Researcher: The target is the HTH-type transcriptional regulator FeoC domain-containing protein from Ignatzschineria.

Target sequence: MILIKLKAYVDREKEVPLGRLAHHFQMPEDLIANMMEHWVQKGLIQKQTSQCGQLDASLCGGCTSNCHTMAAPKATQTTVIYQAVEK

Starting nanobody: QVQLVESGGGLVQAGGSLRLSCTASGRTSSIYFAAWFRQAPGKERDRVSAILLDYGITWYHDSVKGRFTISRDNAKNTVYLQMNSLKPEDTAVYYCAARTDPDSDNPWDFDYWGQGTQVTVSS

Modeller: Structures and outcomes alike are computed rather than measured, with each effect on binding predicted from a modelled interface.

Researcher: Numbering sequentially along each chain, the first step is Y55S in the nanobody's CDR2. What does it do?

Modeller: Y55S is predicted to be harmless but no improvement, so the starting nanobody remains the working design. Tyr55 rests against target Met1, Leu3 and His38, whereas the small serine only grazes Leu3. New packing of binder Leu52 with target Ile2, and of binder Pro102 with target Met1, may offset the loss.

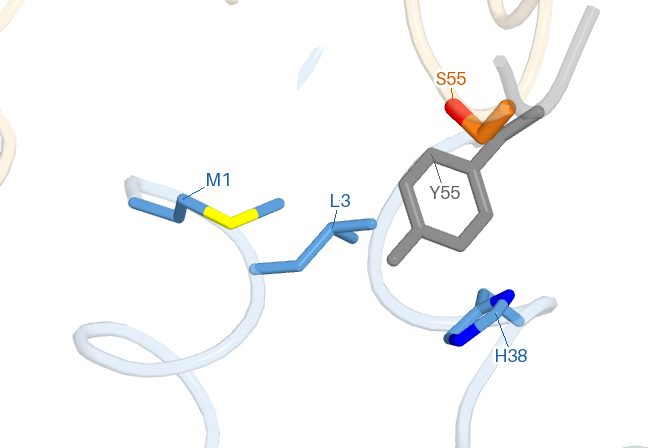
Y55S beside target Met1, Leu3 and His38, with the old side chain gray, the new one orange and target residues blue. Dashes in these pictures mark polar contacts in a single prediction; the discussion ignores those that don't recur across predictions.

Researcher: What about P102Y, in CDR3?

Modeller: P102Y performs about the same in silico and is not kept. Pro102 makes a backbone-to-backbone hydrogen bond with target Met1. Tyrosine exchanges it for packing against Met1 and a backbone hydrogen bond to target Lys5, apparently an even trade.

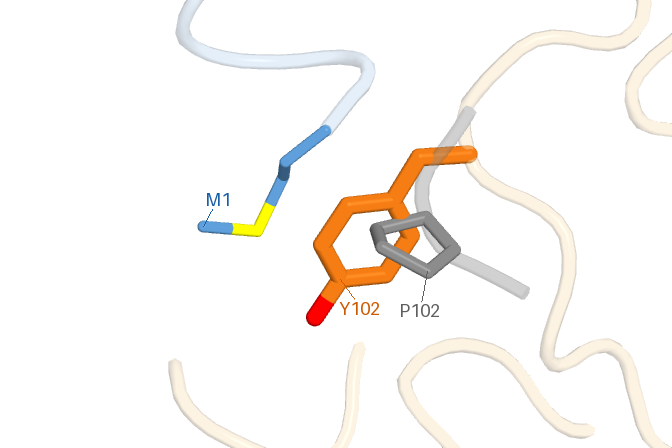
P102Y beside target Met1.

Researcher: And I57F, in CDR2?

Modeller: I57F is predicted to weaken binding, so isoleucine stays. Ile57 nestles against Leu3, Asn34 and Met35 on the target's helices. The phenylalanine variant cannot be placed reliably, leaving its contacts unknown. The ring may be too bulky for a space that suits a branched side chain.

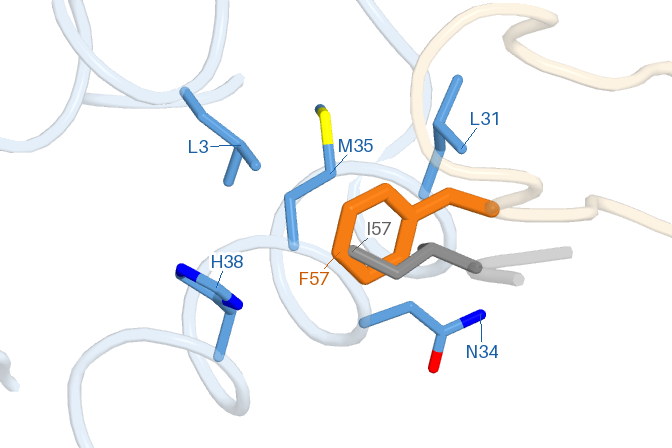
I57F among target Leu3, Leu31, Asn34, Met35 and His38.

Researcher: How does P102E fare?

Modeller: P102E is predicted to leave binding much as it was, and is set aside. Like tyrosine, glutamate gives up the backbone bond with target Met1, leans on that residue instead and forms a backbone hydrogen bond to target Lys5. Its negative charge finds no salt bridge.

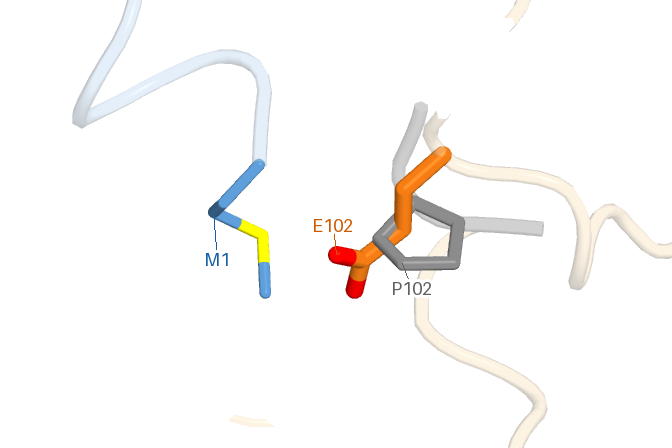
P102E next to target Met1.

Researcher: What happens with P102L and S104D together, both in CDR3?

Modeller: The pair is predicted to be neutral, and neither is adopted. Leu102 touches target Ile2 in place of the bond with Met1, while Asp104 lacks the backbone bond that Ser104 makes to target Lys5. Binder Leu52 and Trp108 also lose target Leu3 and Leu31, respectively. The contacts don't explain why these losses are tolerated.

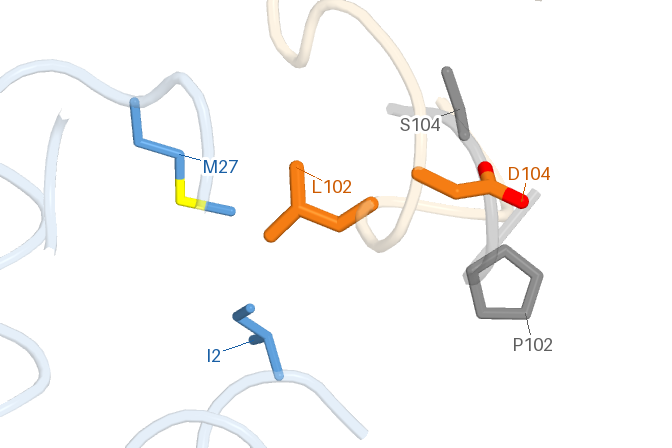
P102L and S104D near target Ile2 and Met27, with the old binder overlaid on the new pose.

Researcher: What about Y32E in CDR1 with N106Y in CDR3?

Modeller: Together they are predicted to strengthen binding, and both enter the working design. Glu32 keeps the tyrosine's contact with target Met1 and adds a hydrogen bond to the backbone of target Ile2, plausibly because a carboxylate is a good partner for a backbone NH. Neither Asn106 nor Tyr106 steadily touches the target here. Binder Leu52 gains packing with target Ile2, and binder Pro102 a backbone bond to target Lys5. Glu32 has the more visible role, but the two mutations' contributions cannot be separated.

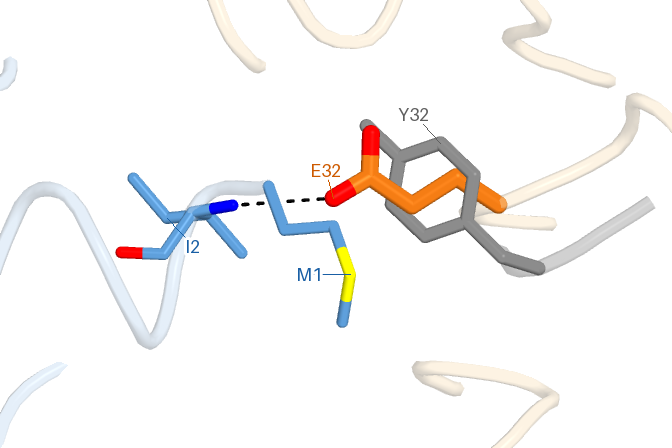
Y32E beside target Met1 and Ile2.

Researcher: What does R99H do in CDR3?

Modeller: R99H is predicted to boost binding greatly and is carried forward. Neither residue has a lasting target contact, so the effect is probably indirect, perhaps through the loop's shape. Binder Phe33 now meets target Leu31, and binder Leu52 reaches target Met35. Meanwhile, binder Tyr55 leaves target Met1, and binder Pro102 and Ser104 lose their backbone bonds to target Lys5. The new hydrophobic packing may be worth more than those contacts.

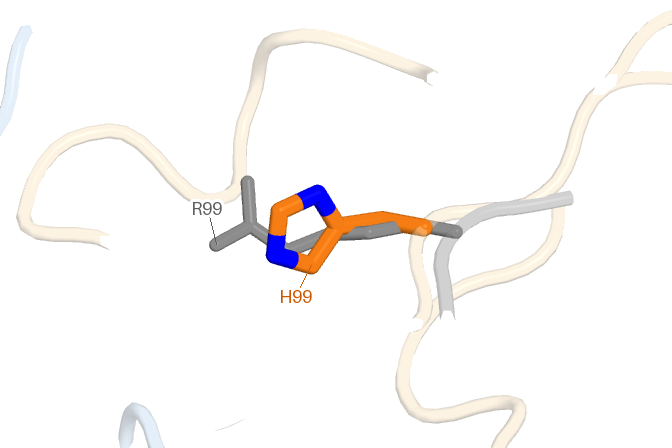
R99H, with no target residue close enough to draw.

Researcher: And P102K on that background?

Modeller: P102K outperforms the working design in silico and is retained. Lysine preserves the backbone-to-backbone bond with target Met1, unlike the earlier replacements. Binder Tyr106 gains packing with target Phe25, and binder Ile57 picks up target Leu3, as in the starting design. The loop may settle better with lysine, whose charge has no evident partner on the target.

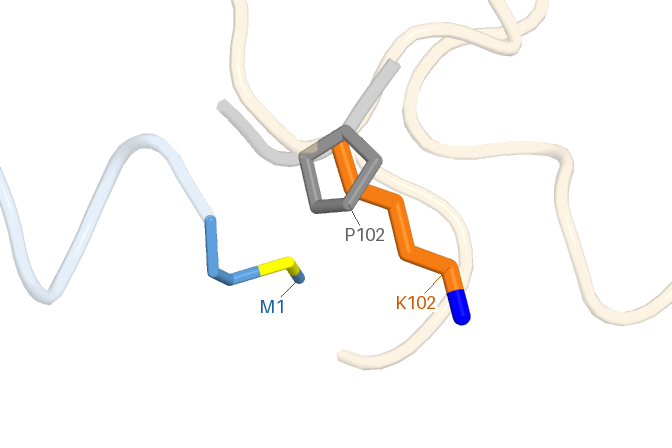
P102K alongside target Met1.

Researcher: How do D103W and W108F fare together in CDR3?

Modeller: They are predicted to diminish binding sharply, and both are discarded. Asp103 has a backbone hydrogen bond to target Lys5, whereas Trp103 finds no stable contact. Trp108 covers target Met27, Pro28 and Leu31, and the smaller phenylalanine misses Met27. Binder Ile57 also loses target Leu3, and binder Lys102 its bond with target Met1. Either mutation, or both, could be responsible.

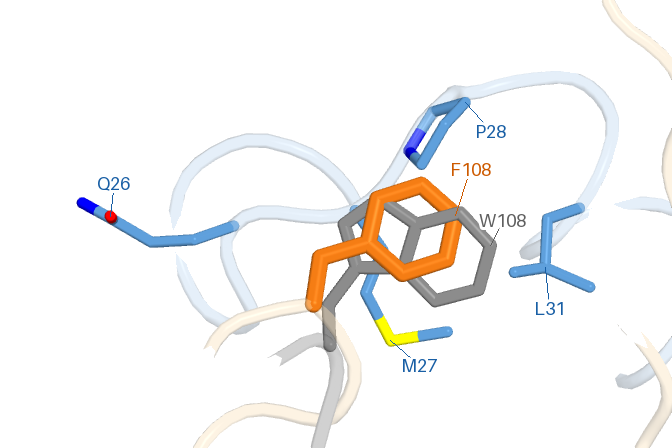
W108F near target Gln26, Met27, Pro28 and Leu31.

Researcher: What about A34M, in CDR1?

Modeller: A34M is predicted to be harmless, without a gain, so alanine stays. Neither side chain consistently reaches the target, which may be why the added bulk matters little.

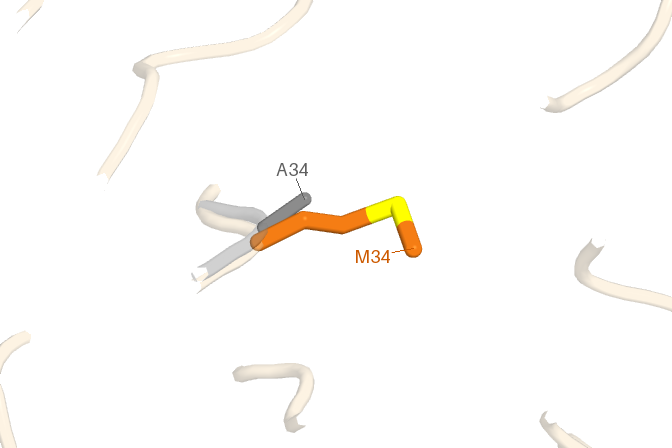
A34M, with no target residue near enough to show.

Researcher: What comes of K102Y?

Modeller: K102Y underperforms in silico, and lysine is kept. The backbone bond with target Met1 disappears, and tyrosine makes no steady contact in return. Binder Ile57, Asp103 and Tyr106 lose target Leu3, Lys5 and Phe25, respectively. Tyrosine matches proline in the earlier step, but here it replaces the more favorable lysine in a changed background.

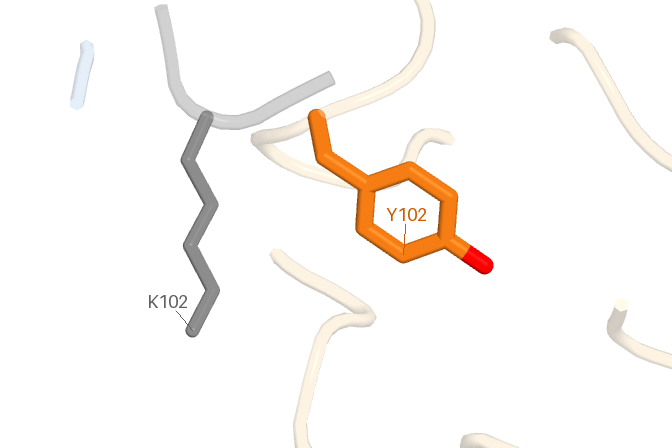
K102Y, with the old binder overlaid on the new pose and no target residue close enough to draw.

Researcher: And P107D, further along CDR3?

Modeller: P107D is predicted to be harmful and is dropped. Pro107 lies against target Ile2 and Met27, a nonpolar surface that aspartate fails to engage. Binder Ile57 loses target Leu3, though binder Phe33 gains target Met35. The hydrogen bonds shift too: target Met1 passes from binder Lys102 to Asp101, and target Lys5 from binder Asp103 to Lys102. That suggests proline both packs and holds the loop in position.

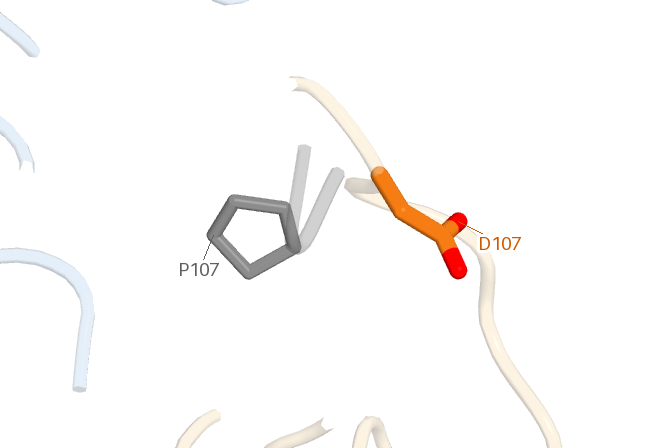
P107D, with the old binder superimposed on the new pose and no target residue near enough to show.

Researcher: What does L52E do in CDR2?

Modeller: L52E is predicted to weaken binding severely, so leucine remains. Leu52 sits against target Ile2, Leu3 and Met35, while glutamate merely brushes Ile2. Burying a charge among those hydrophobic side chains is probably costly. Binder Phe33 gains target Met35, but the backbone bonds from binder Lys102 and Asp103 to target Met1 and Lys5 are lost.

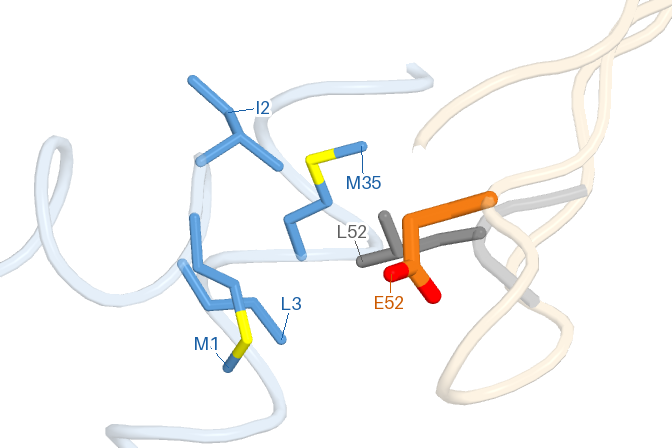
L52E among target Met1, Ile2, Leu3 and Met35.

Researcher: How about F33M, in CDR1?

Modeller: In silico, F33M is about level with the working design and is not adopted. Phe33 presses against target Met27 and Leu31. Methionine only skims target Leu31 and Met35, and binder Leu52 loses its contact with Met35. The thinner contacts don't account for the even result, though staying hydrophobic may be enough here.

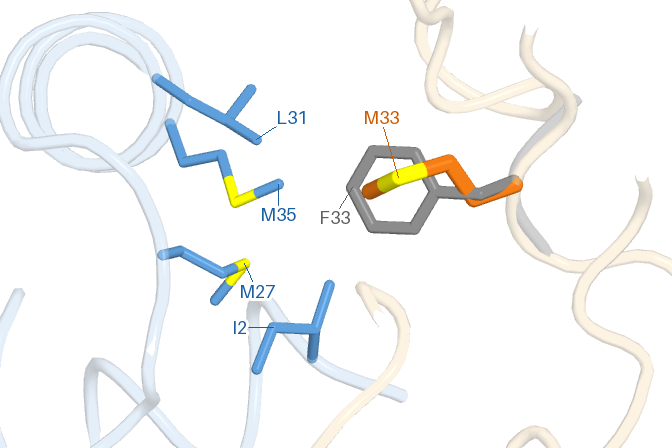
F33M near target Ile2, Met27, Leu31 and Met35.

Researcher: And L52V?

Modeller: L52V underperforms by a wide margin in silico and is rejected. Of leucine's three target partners, valine retains Met35 and loses Ile2 and Leu3. It is still hydrophobic, but shorter and branched closer to the backbone, so reach and shape appear to matter at this position.

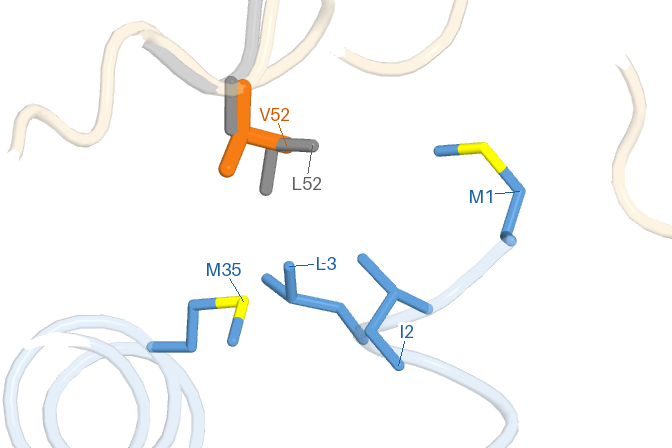
L52V beside target Met1, Ile2, Leu3 and Met35.

Researcher: What happens when E32Y, restoring the original residue, comes with Y55F?

Modeller: That combination is predicted to be very harmful, and neither is kept. Glu32 packs against target Ile2 and hydrogen-bonds to its backbone, whereas Tyr32 touches target Met1 instead. Phe55 keeps target Leu3 and His38 and adds Met1. Elsewhere, binder Phe33 loses target Met27 and Leu31, and binder Leu52 loses target Met35. Losing Glu32 is a plausible cause, but removing the hydroxyl of Tyr55 could also contribute.

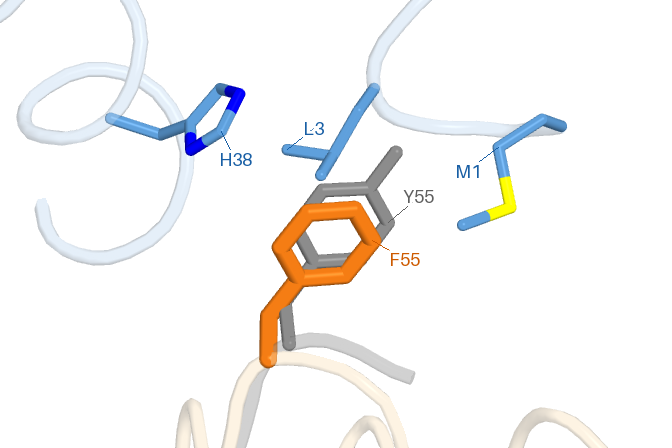
Y55F next to target Met1, Leu3 and His38.

Researcher: What about L52Q with Y55L?

Modeller: This pair is predicted to diminish binding greatly and is set aside. Leu55 preserves the tyrosine's contacts with target Leu3 and His38, but polar Gln52 trades leucine's packing for a glancing touch on Leu3. Binder Ile57 loses target Leu3, and binder Lys102 its bond with target Met1. Binder Asp62 is no longer near the like-charged target Asp30, which evidently doesn't compensate. The single mutations at 52 make glutamine the likelier cause, although this step doesn't isolate it.

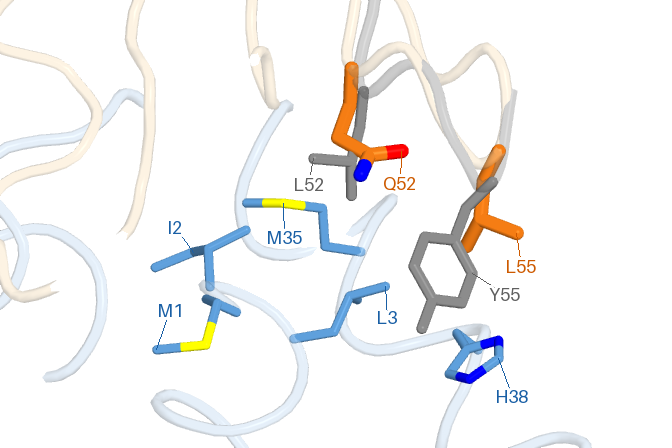
L52Q and Y55L among target Met1, Ile2, Leu3, Met35 and His38.

Researcher: And L52F with Y55H?

Modeller: These underperform heavily in silico, leaving the working design unchanged. Phe52 retains only target Ile2, and His55 keeps target Leu3 but not His38. Binder Phe33 and Ile57 lose target Met27 and Leu3, respectively. A rigid ring may fit poorly where leucine sits, though the histidine may share responsibility.

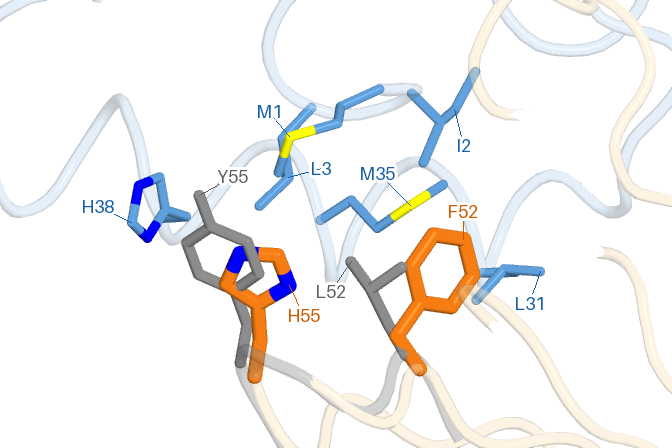
L52F and Y55H near target Met1, Ile2, Leu3, Leu31, Met35 and His38.

Researcher: Which design comes out best overall?

Modeller: The one carrying Y32E, R99H, P102K and N106Y. It far outperforms the starting nanobody in silico, and its interface is predicted with confidence.

Final sequence: QVQLVESGGGLVQAGGSLRLSCTASGRTSSIEFAAWFRQAPGKERDRVSAILLDYGITWYHDSVKGRFTISRDNAKNTVYLQMNSLKPEDTAVYYCAAHTDKDSDYPWDFDYWGQGTQVTVSS

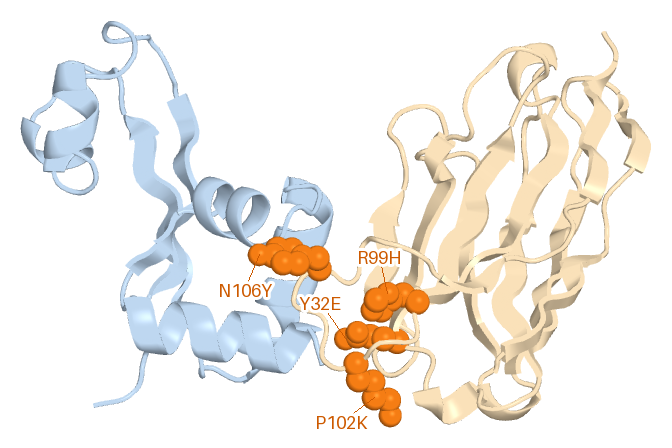
The whole final complex, with the target pale blue, the binder pale orange and side chains that differ from the start as orange spheres.

Researcher: What does this target want from a binder?

Modeller: The predictions favor well-fitted hydrophobic cover over target Ile2, Leu3, Met27, Leu31 and Met35. On the binder, that means leucine at 52 most clearly, isoleucine at 57 and proline at 107. Aromatic Phe33, Tyr55, Trp59 and Trp108 extend the packing, although methionine at 33 is tolerated, as is serine at 55 in the starting design. Binder Tyr106 lies against target Phe25 and Gln26.

Polar contacts surround that patch. Binder Glu32 and the backbone of Lys102 hydrogen-bond to the target backbone at Ile2 and Met1, respectively. Target Lys5 takes a backbone bond from binder Asp103 and a salt bridge from binder Asp105. Target Asp30 pairs with binder Trp59 and framework Lys65, and target Asn34 with the backbone of binder Thr58. Within CDR3, the predictions prefer histidine to arginine at 99 and lysine to proline or tyrosine at 102, possibly for how they position the loop.

They argue against a negative charge or a shorter side chain at binder position 52, phenylalanine at 57 and aspartate at 107. They also disfavor the paired mutations at 52 and 55, at 32 and 55, and at 103 and 108, each of which gives up packing on the target's hydrophobic patch.